# Side-chain swaps in a minibinder against an SKP1-like protein

The target is an SKP1-like protein from Pentapetalae.

Target sequence: MAKTVNLKSSDGHIFTVEEAVALKCHTIKNVVEDTGDDEVLLPKVNGKTLAKVMEYCEKHVKEPSGLDQKEVDEMKKWDMEFVDVDQAVLYDMLMAANYLSIAGLIELICMKAADMIRGKSPEQIREIFKIENDFTKEEEAKIRGENAWAFE

Starting binder sequence: MKEEEEERLRSLVRVFSSDLPGISEPVVSAFVRAFAAQMPDTSEEDLEYLVLIMIQLLRRIQQHSQENEREQ

A model of the two together, with the target as the first chain:
Amino acid sequence: MAKTVNLKSSDGHIFTVEEAVALKCHTIKNVVEDTGDDEVLLPKVNGKTLAKVMEYCEKHVKEPSGLDQKEVDEMKKWDMEFVDVDQAVLYDMLMAANYLSIAGLIELICMKAADMIRGKSPEQIREIFKIENDFTKEEEAKIRGENAWAFE
Amino acid sequence: MKEEEEERLRSLVRVFSSDLPGISEPVVSAFVRAFAAQMPDTSEEDLEYLVLIMIQLLRRIQQHSQENEREQ
């Protein structure tokens, strides 16, 4: 009988998942090992984001070494579709993956962001990520001055 | 040459990590390296753009995370 763990999100949602799935999150693994509790409070992840992150963990519970080539290819396709989401969702997942220490998800999200900037100008990148250029001229000069000496 | 580029990337990671306490160094490193790979002919001007864009992006991500915490 598979052991389960209850994950409680910051907004109070309870997710019951198999322990093997929960342990994909190094942060959860540490809590379970330290306390022995079957409930883990996750104060920095809301329920909507936690559901998405647990979906990733369930898909990746099986170690890659146990997958044949067809399964590897299908996993890569699943991953690309998984991160084909609105940027707000992508940012939430990144912060959650960081908090939960899910290295594979961090790498996947960073690869998605890098792919989105390929061949783009700075102005286009700001539009893609909905970034305002909110630096004043003084702030830009300070940032450039602080880094310029390192690259001379 | 590769060693000089690696040291520049480590410098950028240190600068960003110290200014963005809500984002761990592994995330900052992943962003810096992924963005640098998209600019293979790294000129001084391109590095300045990379630094500015990455600071703005990481600030946006932190602001988004903080907004979600307050809406709870």
């Amino acid at each position: 009988m598979a052991k389960t763990v209850n994950l409680k999100s910051s907004d109070g949602h309870i997710f019951t998942v198999e322990e093997a799935v929960a342990l994909k999150c190094h942060t959860i693994k540490n809590v379970v090992e330290d306390t022995g509790d079957d409930e883990v409070l996750l104060p920095k992840v809301n329920g909507k984001t936690l559901a998405k992150v647990m979906e990733y963990c369930e898909k990746h519970v099986k170690e890659p070494s146990g997958l044949d080539q067809k399964e590897v290819d299908e996993m890569k396709k699943w991953d690309m579709e998984f991160v084909d989401v609105d940027q707000a969702v992508l940012y939430d997942m990144l912060m959650a993956a960081n908090y939960l220490s899910i290295a594979g998800l961090i790498e996947l999200i960073c690869m998605k962001a890098a792919d989105m900037i390929r061949g783009k100008s700075p102005e286009q990148i700001r539009e893609i990520f909905k970034i305002e250029n909110d630096f004043t001229k003084e702030e830009e000069a300070k940032i450039r001055g602080e880094n310029a000496w390192a690259f001379e | 040459m590769k060693e000089e580029e690696e040291e520049r990337l480590r410098s950028l990671v240190r600068v960003f990590s110290s200014d963005l306490p809500g984002i761990s160094e592994p995330v900052v490193s992943a962003f810096v390296r992924a963005f640098a790979a998209q600019m293979p002919d790294t000129s001084e001007e391109d590095l300045e753009y990379l630094v500015l864009i990455m600071i703005q992006l990481l600030r946006r991500i932190q602001q988004h995370s903080q907004e979600n915490e307050r809406e709870q």

All structures and effects described here are predicted, and none rests on measured binding.

## L52E/Q72N

Binder Leu52 lies in helix 3 and Gln72 ends the chain. The starting design has no reliable placement on the target, so neither has assignable contacts. The L52E/Q72N mutant is predicted to be the weaker binder. It too lacks a defined pose, leaving the loss unexplained.

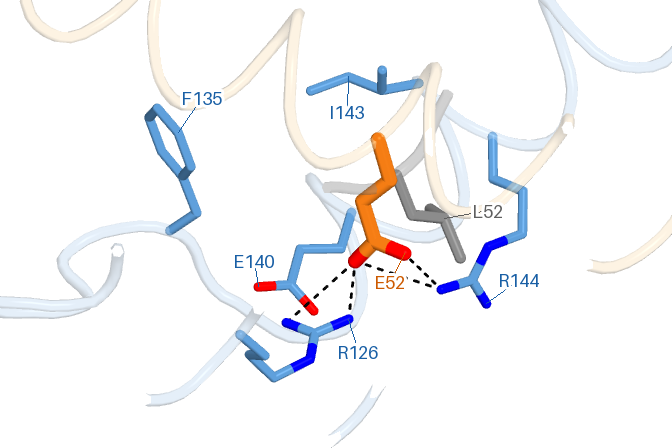
L52E near target Arg126, Phe135 and Ile143, with the old side chain gray, the new one orange and target residues blue. These views use one predicted model apiece and draw its polar contacts as dashes; the discussion ignores those that don't recur across predictions.

## I53L/S65P

Both swaps fall in helix 3 of the starting design, where contacts are undefined. The mutant is expected to lose affinity, and its placement stays uncertain. Proline tends to break helices and may be responsible, but it is not tested alone.

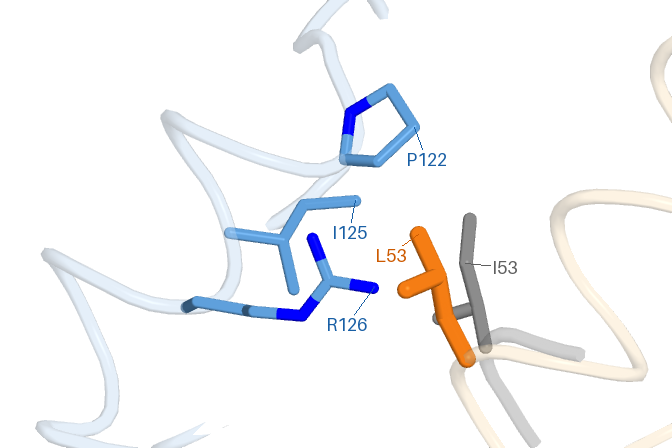
I53L with target Pro122, Ile125 and Arg126.

## Y49F/I53K

These swaps remove a hydroxyl and add a charge in helix 3, again with no known contacts. In the model, Y49F/I53K makes for a worse binder. No dependable pose emerges to show why.

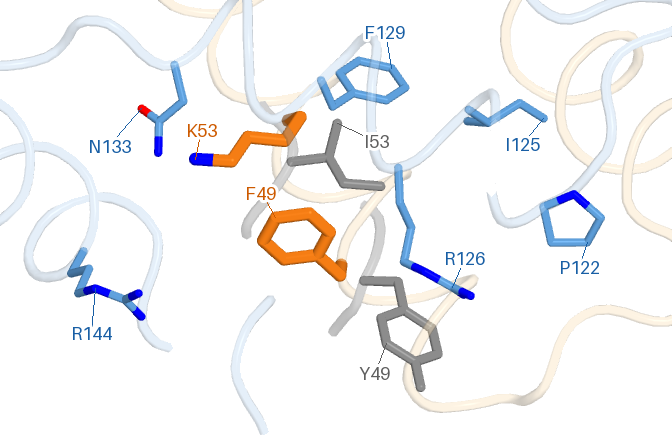
Y49F/I53K with target Pro122, Ile125, Arg126 and Phe129.

## L12M/F31Y

Binder Leu12 sits in helix 1 and Phe31 in helix 2, both without established partners. The predicted effect of L12M/F31Y is impaired binding. The pose is still unresolved, and the starting design remains the best design so far.

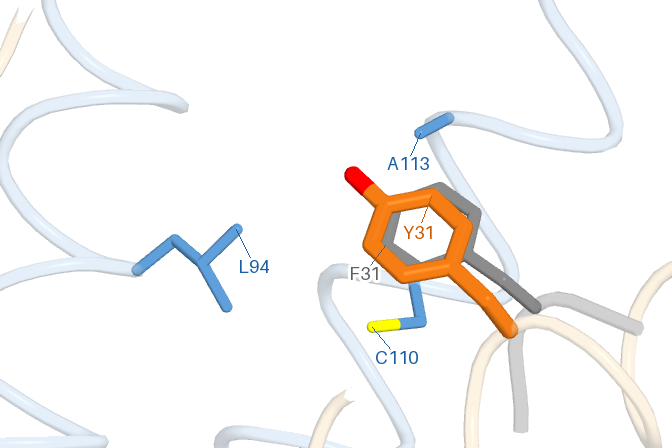
F31Y with target Leu94, Cys110 and Ala113.

## E48D/E69N

Two glutamates in helix 3, neither with assignable contacts, give way to shorter side chains. E48D/E69N is expected to strengthen the complex and is carried forward. The binder now adopts a defined pose, with Asp48 grazing target Arg144 and Asn147, and Asn69 grazing target Lys44. Such marginal contacts do not explain the gain.

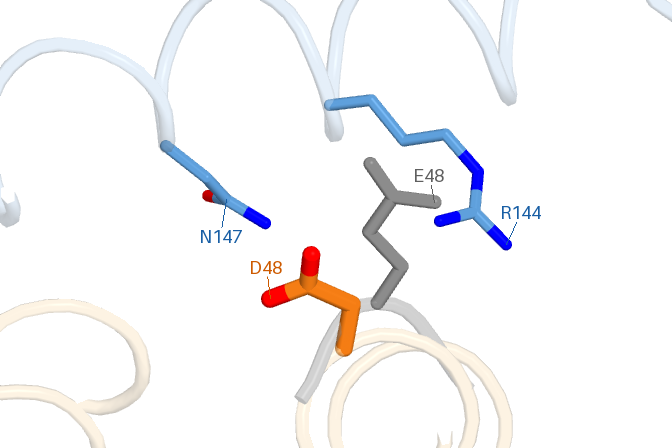
E48D with target Arg144 and Asn147.

## Q38V/S65Y

Binder Gln38, in helix 2, rests against target Ala114 and Arg118 and hydrogen-bonds to the arginine. Ser65 lies against target Met95. Together, Q38V/S65Y produce a computed gain in binding and are retained.

Val38 gives up the hydrogen bond but adds target Ile117 to its packing partners, while Tyr65 stays on Met95. Elsewhere, binder Val27 and Glu44 lose contact with target Ile106 and Phe151, respectively. Better nonpolar packing at either swapped position could account for the gain.

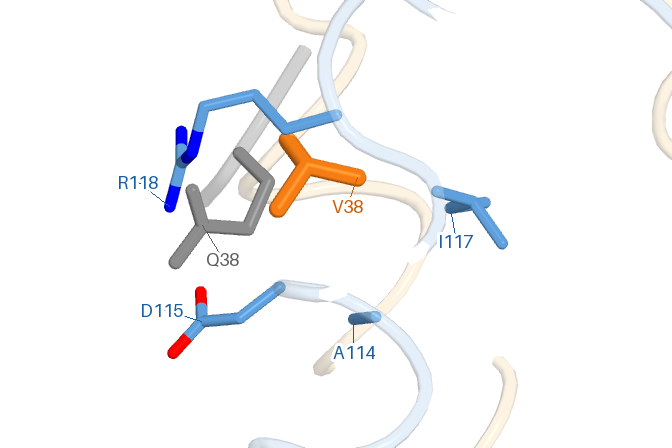
Q38V with target Ala114, Ile117 and Arg118.

## L52D/Q72L

Binder Leu52 now lies against target Phe135 and Ile143, and Gln72 brushes target Ser10. The L52D/Q72L mutant is predicted to be about as strong as the best design so far and is not kept.

Asp52 trades its nonpolar contacts for a salt bridge with target Arg126, which loses its hydrogen bond to binder Gln56. Leu72 only skims target Pro43. New packing elsewhere, including binder Phe16 on Phe135, may help balance the exchange.

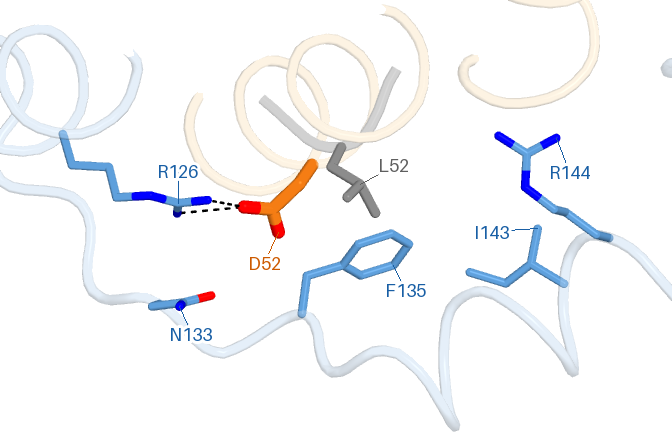
L52D with target Arg126, Phe135 and Ile143.

## L52F/Q62V

Binder Leu52, on target Phe135 and Ile143, is swapped alongside Gln62, a helix 3 residue with no persistent partner. The mutant is expected to gain affinity and becomes the best design so far.

Phe52 keeps the leucine's contacts and extends to target Glu140. Val62 lightly touches target Met95, and binder Val27 regains target Ile106. The larger ring plausibly covers this partly nonpolar surface more fully, although its contribution is not isolated.

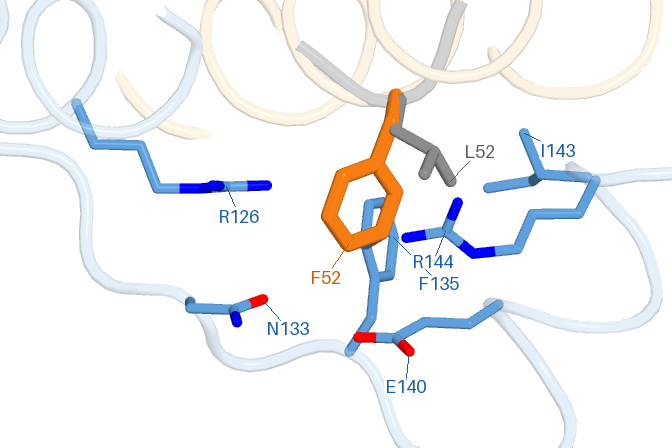
L52F with target Phe135, Glu140 and Ile143.

## V27T/F35M

In helix 2, binder Val27 contacts target Leu94, Asn98 and Ile106, while Phe35 covers target Ala113, Ala114 and Ile117. V27T/F35M makes for a worse binder in the model and is dropped.

Thr27 hydrogen-bonds to Asn98 but leaves Leu94, and Met35 retains the ring's partners. Binder Ala30 and Phe31 lose contact with target Cys110 and Leu94, respectively. Looser packing along helix 2 may outweigh the new polar contacts.

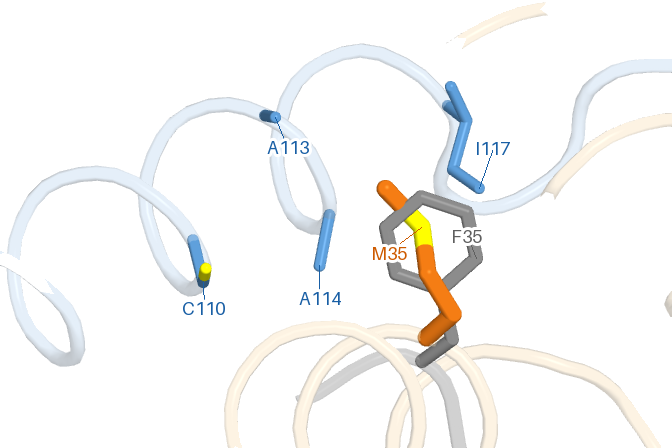
F35M with target Ala113, Ala114 and Ile117.

## V27F/E44D

Binder Val27 again starts on target Leu94, Asn98 and Ile106, whereas Glu44, in helix 3, has no regular contact. With V27F/E44D, the predicted result is essentially no change, and the swaps are not kept.

Phe27 exchanges Ile106 for target Cys110, and Asp44 stays unengaged. Binder Ala30 loses Cys110 and Phe31 loses Leu94, so the ring seems to take over its neighbors' packing instead of adding to it.

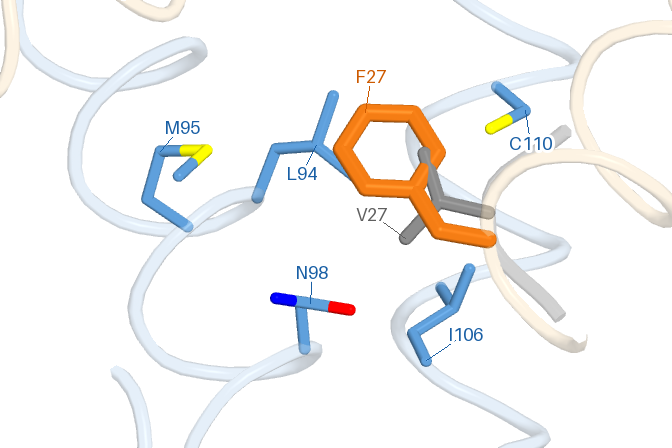
V27F with target Leu94, Asn98, Ile106 and Cys110.

## S18K/F31M

Binder Ser18 is a loop residue without a lasting target contact, and Phe31 sits on target Leu94 and Cys110. S18K/F31M is expected to strengthen the complex and is carried forward.

Lys18 finds no partner and Met31 keeps only Cys110. Binder Gln56 gains packing on target Ile131, while Ile53 and Ile61 lose target Pro122 and Leu94, respectively. A flexible methionine might let the helices settle differently, but the contacts offer no clear explanation.

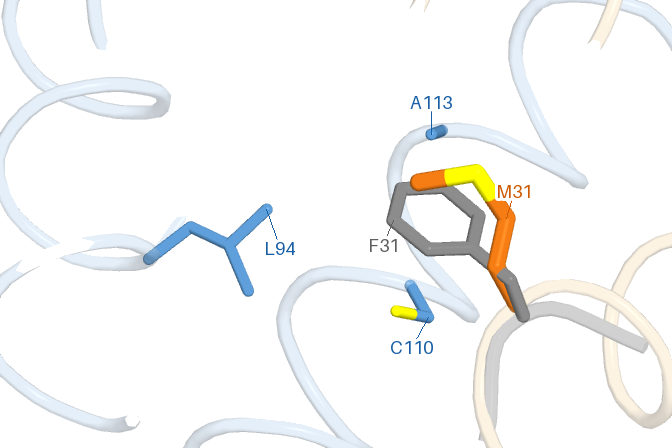
F31M with target Leu94, Cys110 and Ala113.

## V15I/E44P

Neither binder Val15, in helix 1, nor Glu44 touches the target consistently. V15I/E44P produces no appreciable net change in computed binding and is set aside. Ile15 just reaches target Lys142 and Pro44 makes no stable contact, which fits peripheral roles for both.

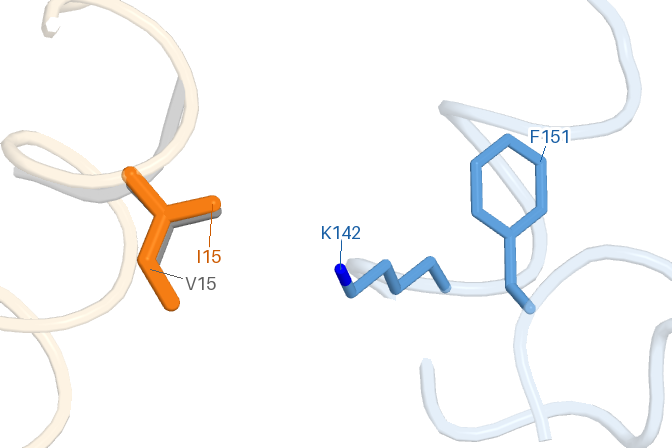
V15I with target Lys142 and Phe151.

## F35H/R59M

Binder Phe35 covers target Ala113, Ala114 and Ile117. Arg59, in helix 3, forms salt bridges with target Asp134 and Glu139 and leans on Phe135. The F35H/R59M mutant is predicted to be a far weaker binder and is discarded.

His35 loses Ala113, and Met59 keeps only Phe135. Binder Ile53 and Gln56 also disengage from target Arg126, and Arg60 from target Ile131. A polar ring on a nonpolar patch and the missing salt bridges probably both contribute.

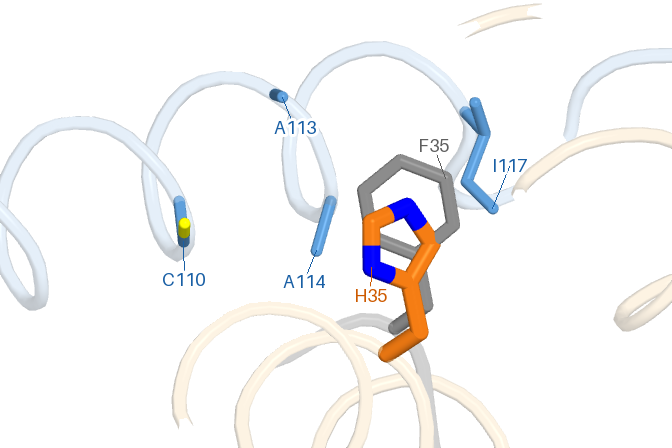
F35H with target Ala113, Ala114 and Ile117.

## E4K/I23V

Binder Glu4, in helix 1, has no steady partner, and the loop residue Ile23 grazes target Met95. The E4K/I23V mutant is expected to roughly match the affinity of the best design so far and is not adopted. Lys4 remains free and Val23 brushes target Asn98, suggesting that little depends on either side chain.

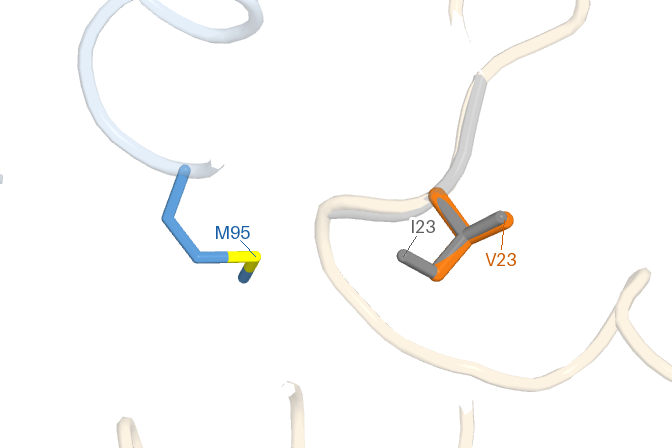
I23V with target Met95.

## G22E/F35M

The backbone of binder Gly22, in a loop, hydrogen-bonds to target Asn98, and Phe35 lies across target Ala113, Ala114 and Ile117. G22E/F35M makes for a worse predicted binder and is not retained.

Glu22 preserves the backbone bond, but Met35 misses Ala113 and binder Val38 loses Ile117. Every mutant that replaces Phe35 fares worse, suggesting that its nonpolar ring fits best, although each carries a second swap.

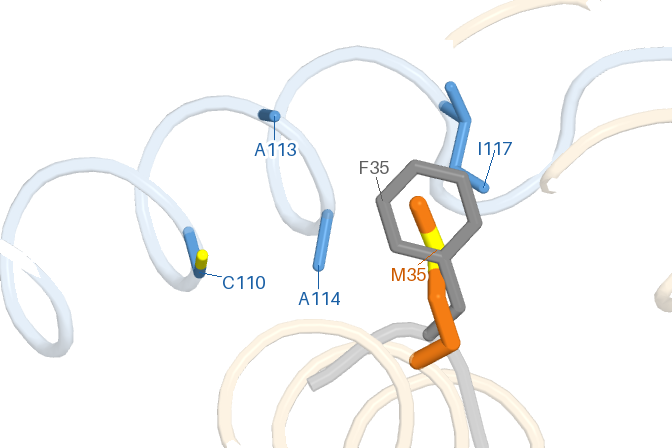
F35M with target Cys110, Ala113, Ala114 and Ile117.

## Q56N/L57E

In helix 3, binder Gln56 hydrogen-bonds to target Arg126 and Asn133 and nestles against Ile131, Asn133 and Phe135. Leu57 contacts target Tyr91 and Phe129. The predicted effect of Q56N/L57E is severe impairment, and the swaps are dropped.

Asn56 retains only Phe135. Glu57 stays against both rings and hydrogen-bonds to target Gln87 and Tyr91. The binder shifts, and its Phe16 leaves target Glu139, Lys142 and Ile143. Asparagine is probably too short to reach the glutamine's polar partners, and a charge beside aromatic rings may add a desolvation cost.

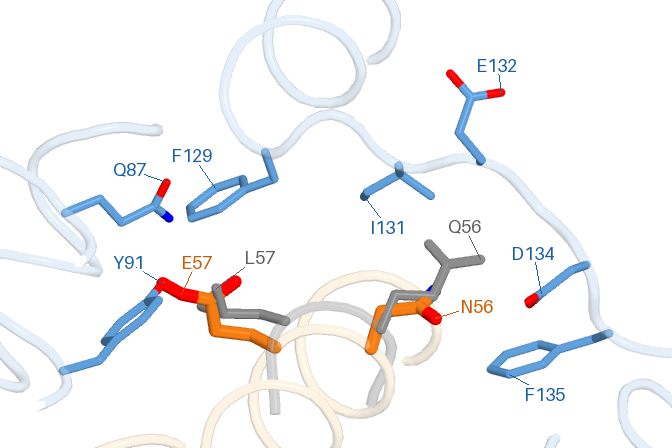
Q56N/L57E with target Gln87, Tyr91, Phe129, Ile131 and Phe135.

## The best design and what the target favors

The best design overall carries S18K/F31M/Q38V/E48D/L52F/Q62V/S65Y/E69N. It is predicted to bind far better than the starting design, with a confidently modelled interface.

Final binder sequence: MKEEEEERLRSLVRVFSKDLPGISEPVVSAMVRAFAAVMPDTSEEDLDYLVFIMIQLLRRIVQHYQENNREQ

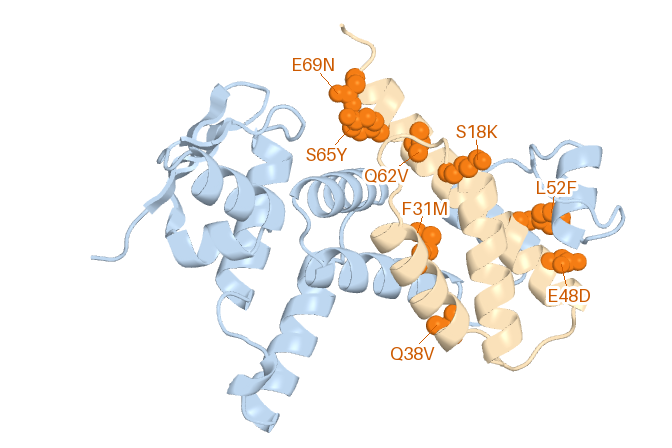
The final complex, with the target pale blue, the binder pale orange and side chains that differ from the start as orange spheres.

Because all swaps come in pairs, preferences at single positions are inferences. Along binder helix 2, the predictions favor nonpolar side chains: Val27 on target Leu94 and Ile106, Met31 on Cys110, and Phe35 and Val38 on the patch around Ala114 and Ile117.

Along helix 3, they favor an aromatic Phe52 against target Phe135 and Ile143, a nonpolar Leu57 against Tyr91 and Phe129, and Tyr65 on Met95. Long polar side chains complete this face, with Gln56 reaching target Arg126 and Asn133, and Arg59 pairing with Asp134 and Glu139. Binder positions 4, 15, 23 and 44 appear tolerant.

The predictions argue against replacing Phe35, shortening Gln56, placing a charge at position 57 or removing the one at 59. A new hydrogen bond or salt bridge brings no net predicted gain in the mutants where it comes at the expense of nonpolar packing.